Mutating a minibinder against a UspA domain-containing protein

The target was a UspA domain-containing protein: MKKILVPVDFSKPSEYAARMAAKIANKTQATVYLIHFIELPSGVMDIGVSSRFSIPESMLYLRKTKDKMIAFQQTFFSEKIAVEYFIKIGHPFEGIKKYVQKINADLIIMGSKGHSKFDDILIGSNTEKIVRSSKTPVIIVKRNPKKFKLKNVVFASNFKKENKEVFSKFLNFANAFNSKIHLLQINTPSKFESTANSKHKIKNFIKEHHLLKFSINIYNDSSVEKGILNFSREKKADLIALSTHGRSGISHLFAGSIAKNLSKKALKPMFTVKV

The starting binder was: GRRERRRRIRRVARLLREISEDPEQMLETLQEIKAEIRALKKDLRAETDPKERELIEDDIDEAKDLFFNWVLNNDAALKATGAEQKLIIKILLL

Co-folded model of the target and the binder:
């Protein structure tokens, strides 16, 4: 763990992401890269005053944004943590994808959308788009990580071979915190597998790794999403790790009514990687 | 090629170090910077190989980062008015 990218939009969720990044960097000595995207409309003064910003206001806005980023860095990161910040012109989703590759980031930490009155979703969350597409691990932070611990972490998977690289990335993260790893497969009525076969598959999946603190768990539930949440609450998980295939299932966990119905206070950071 | 694109980036860096607060001289230097970035973008439009396009995109980003950092860090950019200010915004939107 050497390079952590933290997108900043100065919202409370991005503050929570920064707090998590500071705690991780403090443990791992990673460098934190803060990045903010400014969306300047093209043709902003070509036709007069119909734009949101005049040219003089655009220049002042750029300088104010720099001041806000400096203050953000000073507020959330001690001088002991290596931090660099960047302000870019452009759209956040495309810019985050590009910058992850440019700096060779090992981890992205993003805030989830809050519960604002207009949670909208009209344009989709940049967080959701990153989660669906990122082969770099993403941690999504929903709550203030005031007492951040990674004692118990859940890795939920079907444990097929295409998830081995995802597991390796997760393991590199979890080992930095000496976590107990709860390997979890959810069985549902439509996708039954015997406990013996599931345990064999999971044991083969992890055999090339020397896991010191782990458990193997087969959990039955009506859906994969519900099973992950129920098991994670039962084990008092500090973090839930998943792979994604660009499916809507994981975004359902963050924005969906199931997380709201089960427990708002029990929502934990999510660690995701696209296969 | 790549050697020419690297030379353009170095030229942008030099132009930014030498940029004057005099309005006419600033405009001239800003036009030269705009031309260098546009030349890099022309190379990108002509390139079809995904690997080469990525290298050209990196070069464009480097030149744009140099300019944007000058805008953020230099009071001359903030004090600019009129045509200079308009051109600064145009370059940022490239």
């Amino acid at each position: 763990m050497k390079k952590i990218l933290v997108p900043v939009d100065f919202s409370k969720p991005s503050e929570y992401a920064a707090r998590m990044a500071a705690k991780i960097a403090n443990k791992t000595q990673a460098t934190v890269y803060l990045i903010h995207f400014i969306e300047l409309p093209s043709g902003v003064m070509d036709i007069g005053v119909s734009s949101r910003f005049s040219i003089p206001e655009s220049m002042l806005y750029l300088r104010k944004t720099k001041d806000k980023m400096i203050a953000f860095q000073q507020t959330f990161f001690s001088e002991k943590i290596a931090v660099e910040y960047f302000i870019k012109i452009g759209h956040p989703f495309e810019g985050i994808k590009k910058y992850v590759q440019k700096i060779n980031a090992d981890l992205i930490i993003m805030g989830s959308k809050g519960h604002s009155k207009f949670d909208d979703i009209l344009i989709g969350s940049n967080t959701e788009k990153i989660v669906r597409s990122s082969k770099t691990p993403v941690i999504i932070v929903k709550r203030n990580p005031k007492k951040f611990k990674l004692k118990n972490v859940v890795f939920a998977s079907n444990f097929k071979k295409e998830n081995k690289e995802v597991f390796s990335k997760f393991l590199n993260f979890a080992n930095a915190f000496n976590s107990k790893i709860h390997l979890l497969q959810i069985n549902t009525p439509s996708k039954f597998e015997s406990t013996a076969n599931s345990k064999h598959k999971i044991k083969n999946f992890i055999k090339e790794h020397h896991l010191l603190k782990f458990s193997i768990n087969i959990y039955n539930d009506s859906s994969v999403e519900k099973g992950i949440l129920n098991f994670s609450r039962e084990k008092k998980a500090d973090l839930i790790a998943l792979s994604t295939h660009g499916r809507s299932g994981i975004s359902h966990l963050f924005a969906g009514s199931i997380a709201k119905n089960l427990s708002k206070k029990a929502l934990k950071p999510m660690f995701t990687v696209k296969v | 090629g790549r050697r020419e694109r690297r030379r353009r980036i170095r030229r942008v860096a030099r132009l930014l170090r030498e940029i004057s607060e005099d309005p006419e001289q600033m405009l001239e230097t800003l036009q030269e910077i705009k031309a260098e970035i546009r030349a890099l973008k022309k190379d990108l439009r002509a390139e079809t190989d995904p690997k080469e396009r990525e290298l050209i995109e990196d070069d464009i980003d480097e030149a744009k980062d140099l300019f944007f950092n000058w805008v953020l860090n230099n009071d001359a950019a903030l004090k600019a008015t009129g045509a200079e200010q308009k051109l600064i915004i145009k370059i940022l939107l490239l």

All structures and binding outcomes here were computed, so they are predictions rather than measurements.

Trial 1 made Q85H and I88L in the binder's fifth helix, where Q85 lay against target I55, P56 and M59, and I88 against M59. The pair was predicted to bind more weakly, so the starting design remained the running best. The complex could not be modelled reliably, leaving no contacts to explain why.

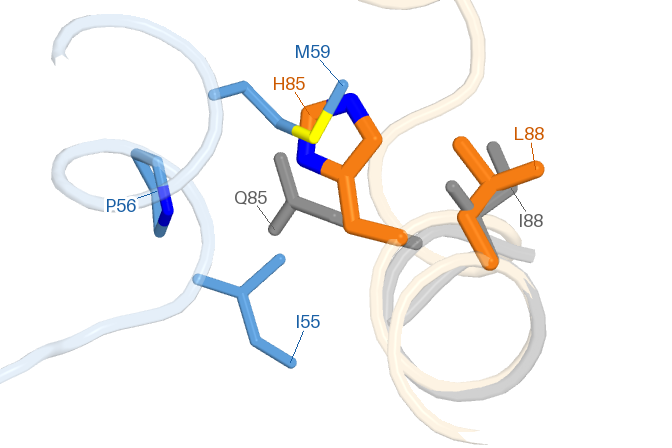
Q85H and I88L beside target I55, P56 and M59, with old side chains gray, new ones orange and target residues blue. In every panel, a dashed line is a polar contact in that particular model; the text follows the consensus of the predictions, so the two can differ.

Trial 2 combined E57R, D61L, A77V and Q85M. Binder E57 had no stable contact, D61 formed a salt bridge with target K98, A77 grazed target M59, and Q85 covered target I55, P56 and M59. The modelled interaction got weaker. R57 stayed free and V77 brushed target R63, while L61 merely rested on K98. M85 kept only M59, which binder I88 no longer touched. Losing both a charge pair and packing was the likely cost.

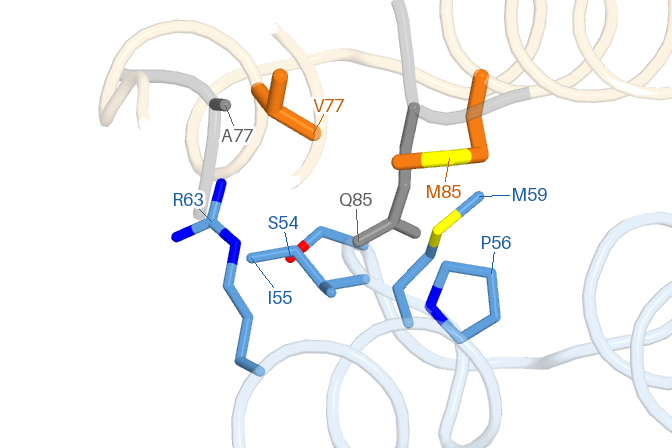
Q85M and A77V with target S54, I55, P56, M59 and R63.

Trial 3 made L78E in the fourth helix and I89F in the fifth, where the old residues leaned on target R63 and M59, respectively. This design was predicted to bind more tightly and became the running best. E78 kept the packing against R63 and added a salt bridge, while F89 reached target L40, F53, I55 and S58. The complementary charge, the broader nonpolar surface or both may have helped.

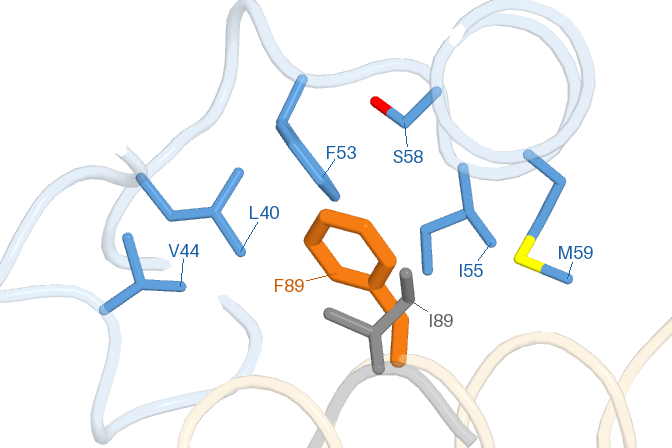
I89F with target L40, V44, F53, I55, S58 and M59.

Trial 4 paired F68H with the reversion F89I. Binder F68, in the third helix, sat against target L62, I87, K88 and I89, and binder F89 against target L40, F53, I55 and S58. The result was inferior by the score. H68 retained only target I89, and the restored isoleucine traded F53 and S58 for target M45 and M59. Histidine was probably too polar for its largely hydrophobic patch, though either mutation could have been responsible.

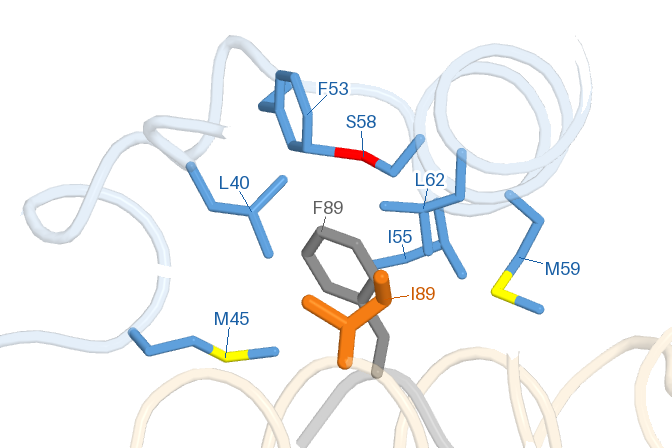
F89I with target L40, M45, F53, I55, S58, M59 and L62.

Trial 5 replaced two binder lysines through K79N and K86E. K79 had no lasting partner, and K86 rested on target I55. The pair was predicted to be neutral and was not kept. N79 remained free and E86 still touched I55, suggesting that this contact depended little on charge.

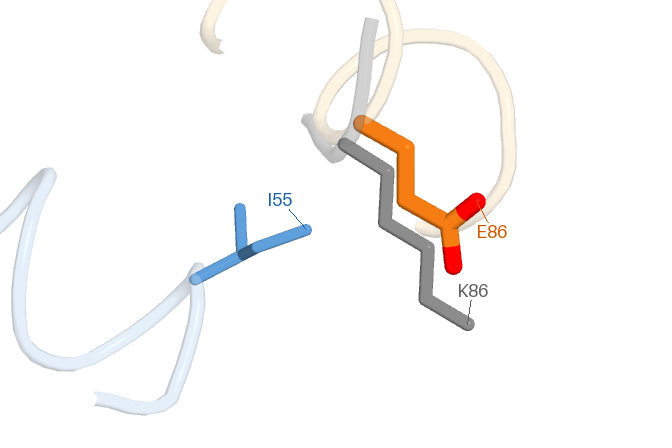
K86E beside target I55.

Trial 6 made L93R near the end of the fifth helix, where leucine touched target loop residues L40 and V44. The modelled interaction got stronger, and R93 was carried forward. Arginine lay against target L40 and I47 and hydrogen-bonded to the backbone of P41, I47 and G48. Binder F89 also gained contacts, although binder D65 lost its salt bridge to target K102. Arginine probably suited this loop because its long stem can pack while its tip donates hydrogen bonds to exposed carbonyls.

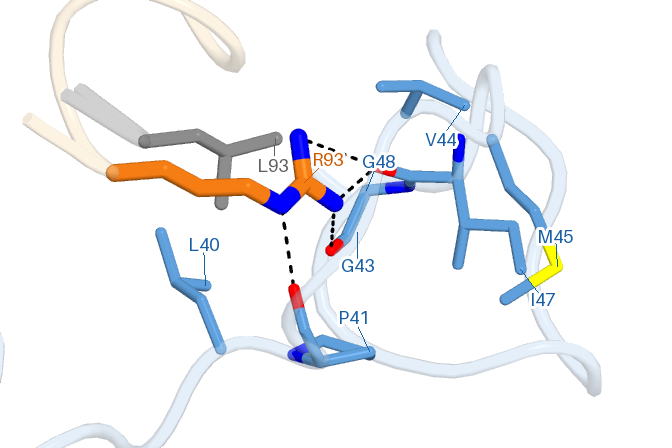
L93R with target L40, P41, G43, V44, M45, I47 and G48.

Trial 7 combined R45A, F68L, N73E and N74S. Binder R45 had no stable contact, and F68 touched target L62 and the strand residues I87, K88 and I89. N73 hydrogen-bonded to target K66, and loop residue N74 had a backbone hydrogen bond with target R63. The set was predicted to be beneficial, and all four entered the running best. A45 stayed free, L68 held the strand without L62, S74 kept the backbone bond, and E73 packed and formed a salt bridge with K66. That charge pair was a plausible contributor, but it was not tested alone.

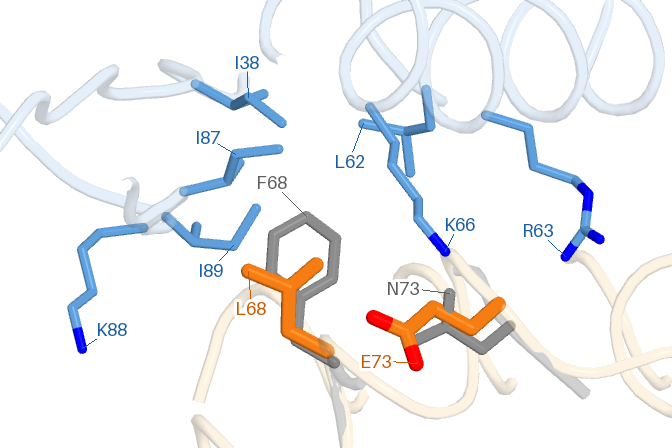
F68L and N73E with target I38, L62, R63, K66, I87, K88 and I89.

Trial 8 made D61Q, Q85R, I88L and F89L. Binder D61 paired with target K98, Q85 and I88 shared target M59, and F89 spanned target G48, I55, S58, M59 and L62. The design was predicted to bind much more weakly. Q61 lost the salt bridge, R85 lost target P56, L88 only skimmed M59, and L89 kept just I55 and S58. Binder R93 also lost its bonds to target I47 and G48. Several losses apparently added up.

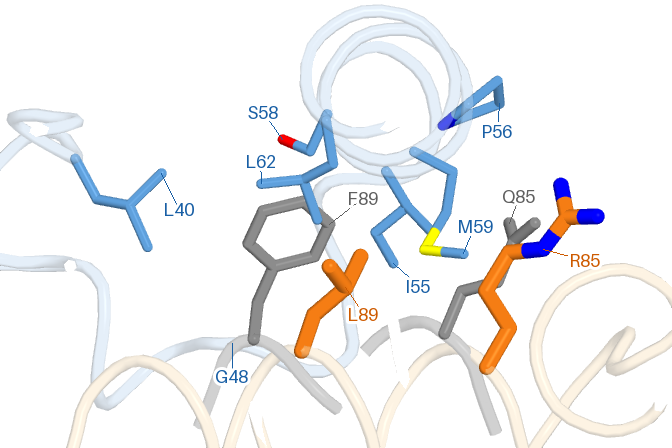
F89L and Q85R with target L40, G48, I55, P56, S58, M59 and L62.

Trial 9 made D58W at a third-helix position with no regular target contact. The modelled interaction was essentially unchanged, and the running best kept D58. Tryptophan only brushed target K102, presumably burying too little surface to matter.

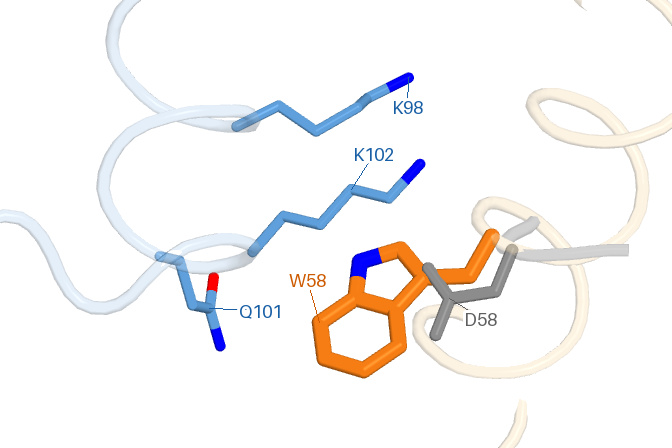
D58W with target K98, Q101 and K102.

Trial 10 combined L72W and S74Y. Binder L72 nestled against target L62 and I87, and S74 had its backbone bond with target R63. The pair was predicted to be strongly deleterious. No reliable binding arrangement emerged, so crowding by the two large rings was only a guess at the cause.

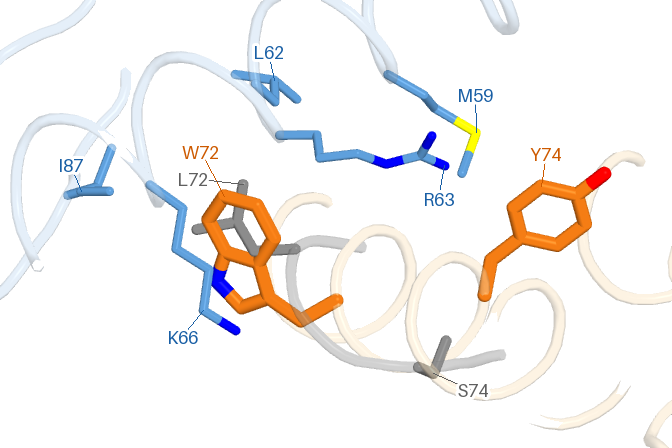
L72W and S74Y with target M59, L62, R63, K66 and I87.

Trial 11 made R93Q, replacing the arginine that touched target L40 and bonded to the backbone of P41, I47 and G48. The variant was predicted to bind more weakly. Glutamine kept L40 and the P41 bond but lost the other bonds, and binder F89 slipped off G48. This suggested that polarity alone was insufficient, and that the loop favored arginine's reach and multiple donors.

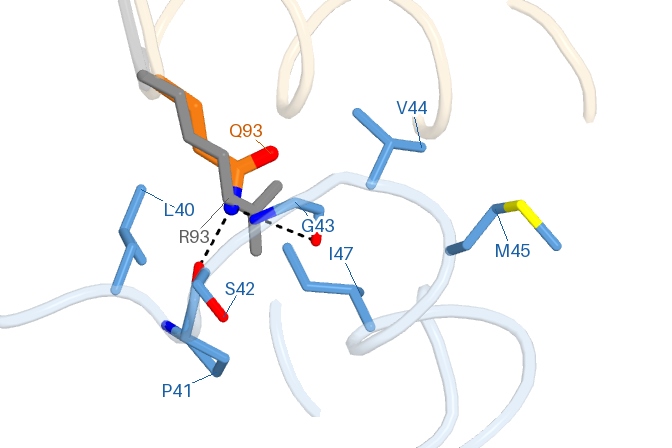
R93Q with target L40, P41, S42, G43, V44, M45 and I47.

Trial 12 made V71Q and E73Q at the end of the third helix. V71 touched target M59 and had a backbone bond with target R63, while E73 paired with target K66. The modelled interaction got far weaker. Q71 kept the backbone bond but left M59, and Q73 only grazed R63 and K66. Binder F89 and R93 also lost contacts. Removing a nonpolar contact and a charge pair seemingly outweighed a new salt bridge from binder D58 to target K98.

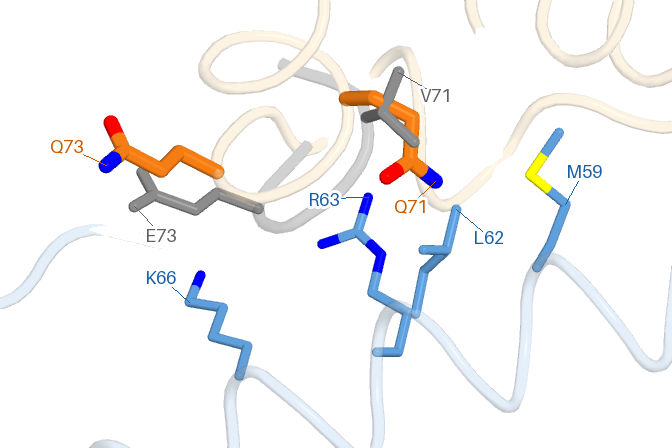
V71Q and E73Q with target M59, L62, R63 and K66.

Trial 13 combined Q31E, L55A, S74N and E78Q. Binder Q31 and L55 had no stable target contacts, whereas S74 and E78 both engaged target R63. The result was inferior to the running best by the score. E31 and A55 stayed free, Q78 still lay against R63 without a salt bridge, and both N74 and binder V71 lost their backbone bonds to it. Asparagine at 74 had supported that bond earlier, so the missing charge may have mattered more, though neither was isolated.

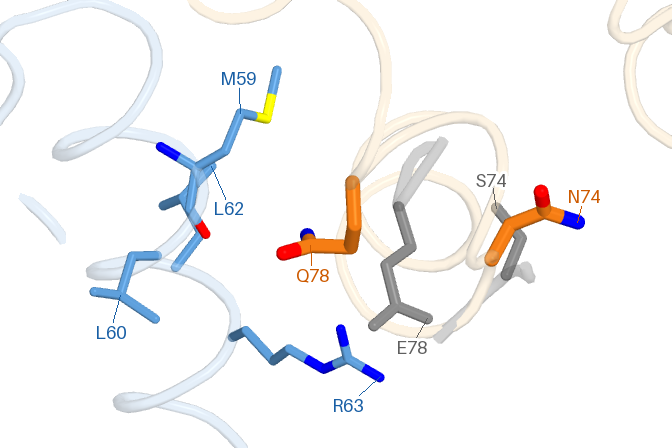
E78Q and S74N with target M59, L60, L62 and R63.

Trial 14 made S74W and A77L. Binder S74 had its backbone bond with target R63, and A77, in the fourth helix, lightly touched target M59 and R63. The pair was predicted to bind far more weakly. L77 settled on M59, but W74 found no stable partner and binder V71 lost both M59 and R63. The added bulk probably displaced the neighboring interface.

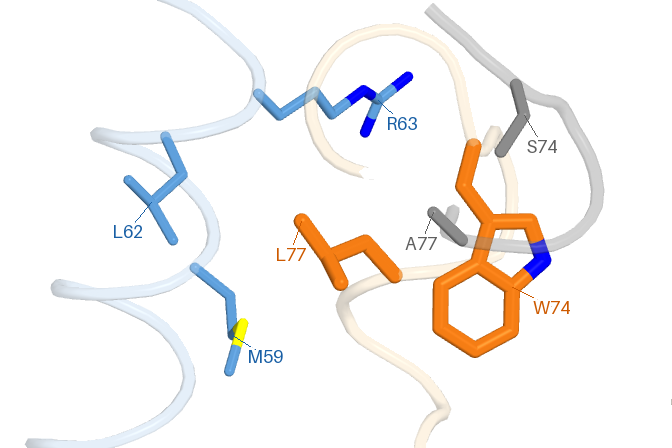
A77L and S74W with target M59, L62 and R63.

The best design overall came from trial 7 and carried R45A, F68L, N73E, N74S, L78E, I89F and L93R. It had a confidently modelled interface and was predicted to bind far more tightly than the start.

Its sequence was: GRRERRRRIRRVARLLREISEDPEQMLETLQEIKAEIRALKKDLAAETDPKERELIEDDIDEAKDLFLNWVLESDAAEKATGAEQKLIFKILRL

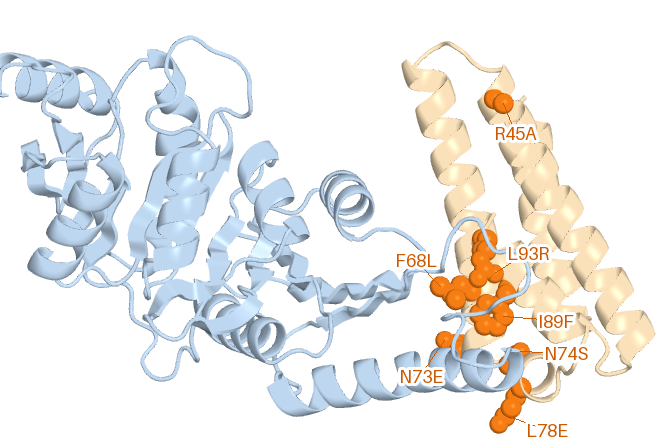
The final complex, with the target pale blue, the binder pale orange and side chains that differ from the start as orange spheres.

The predictions favored acidic binder residues facing the target's basic ones: D61 with K98, D65 with K88, E73 with K66 and E78 with R63. They also favored nonpolar packing, with binder L68, L72 and L92 on the target's I87 to I89 strand, and binder V71, I88 and the aromatic F89 around target M59, alongside binder Q85. The clearest single-position evidence supported arginine at binder position 93, bonding to the backbone of the target's P41 to G48 loop.

The predictions disfavored removing the charge at binder positions 61, 73 or 78, placing polar residues at 68 or 71, replacing Q85 or I88, shrinking F89, and adding bulk at 72, 74 or 77. Those lessons came from combined mutations, so each was less certain individually. Changes at the peripheral positions 58, 79 and 86 made little predicted difference.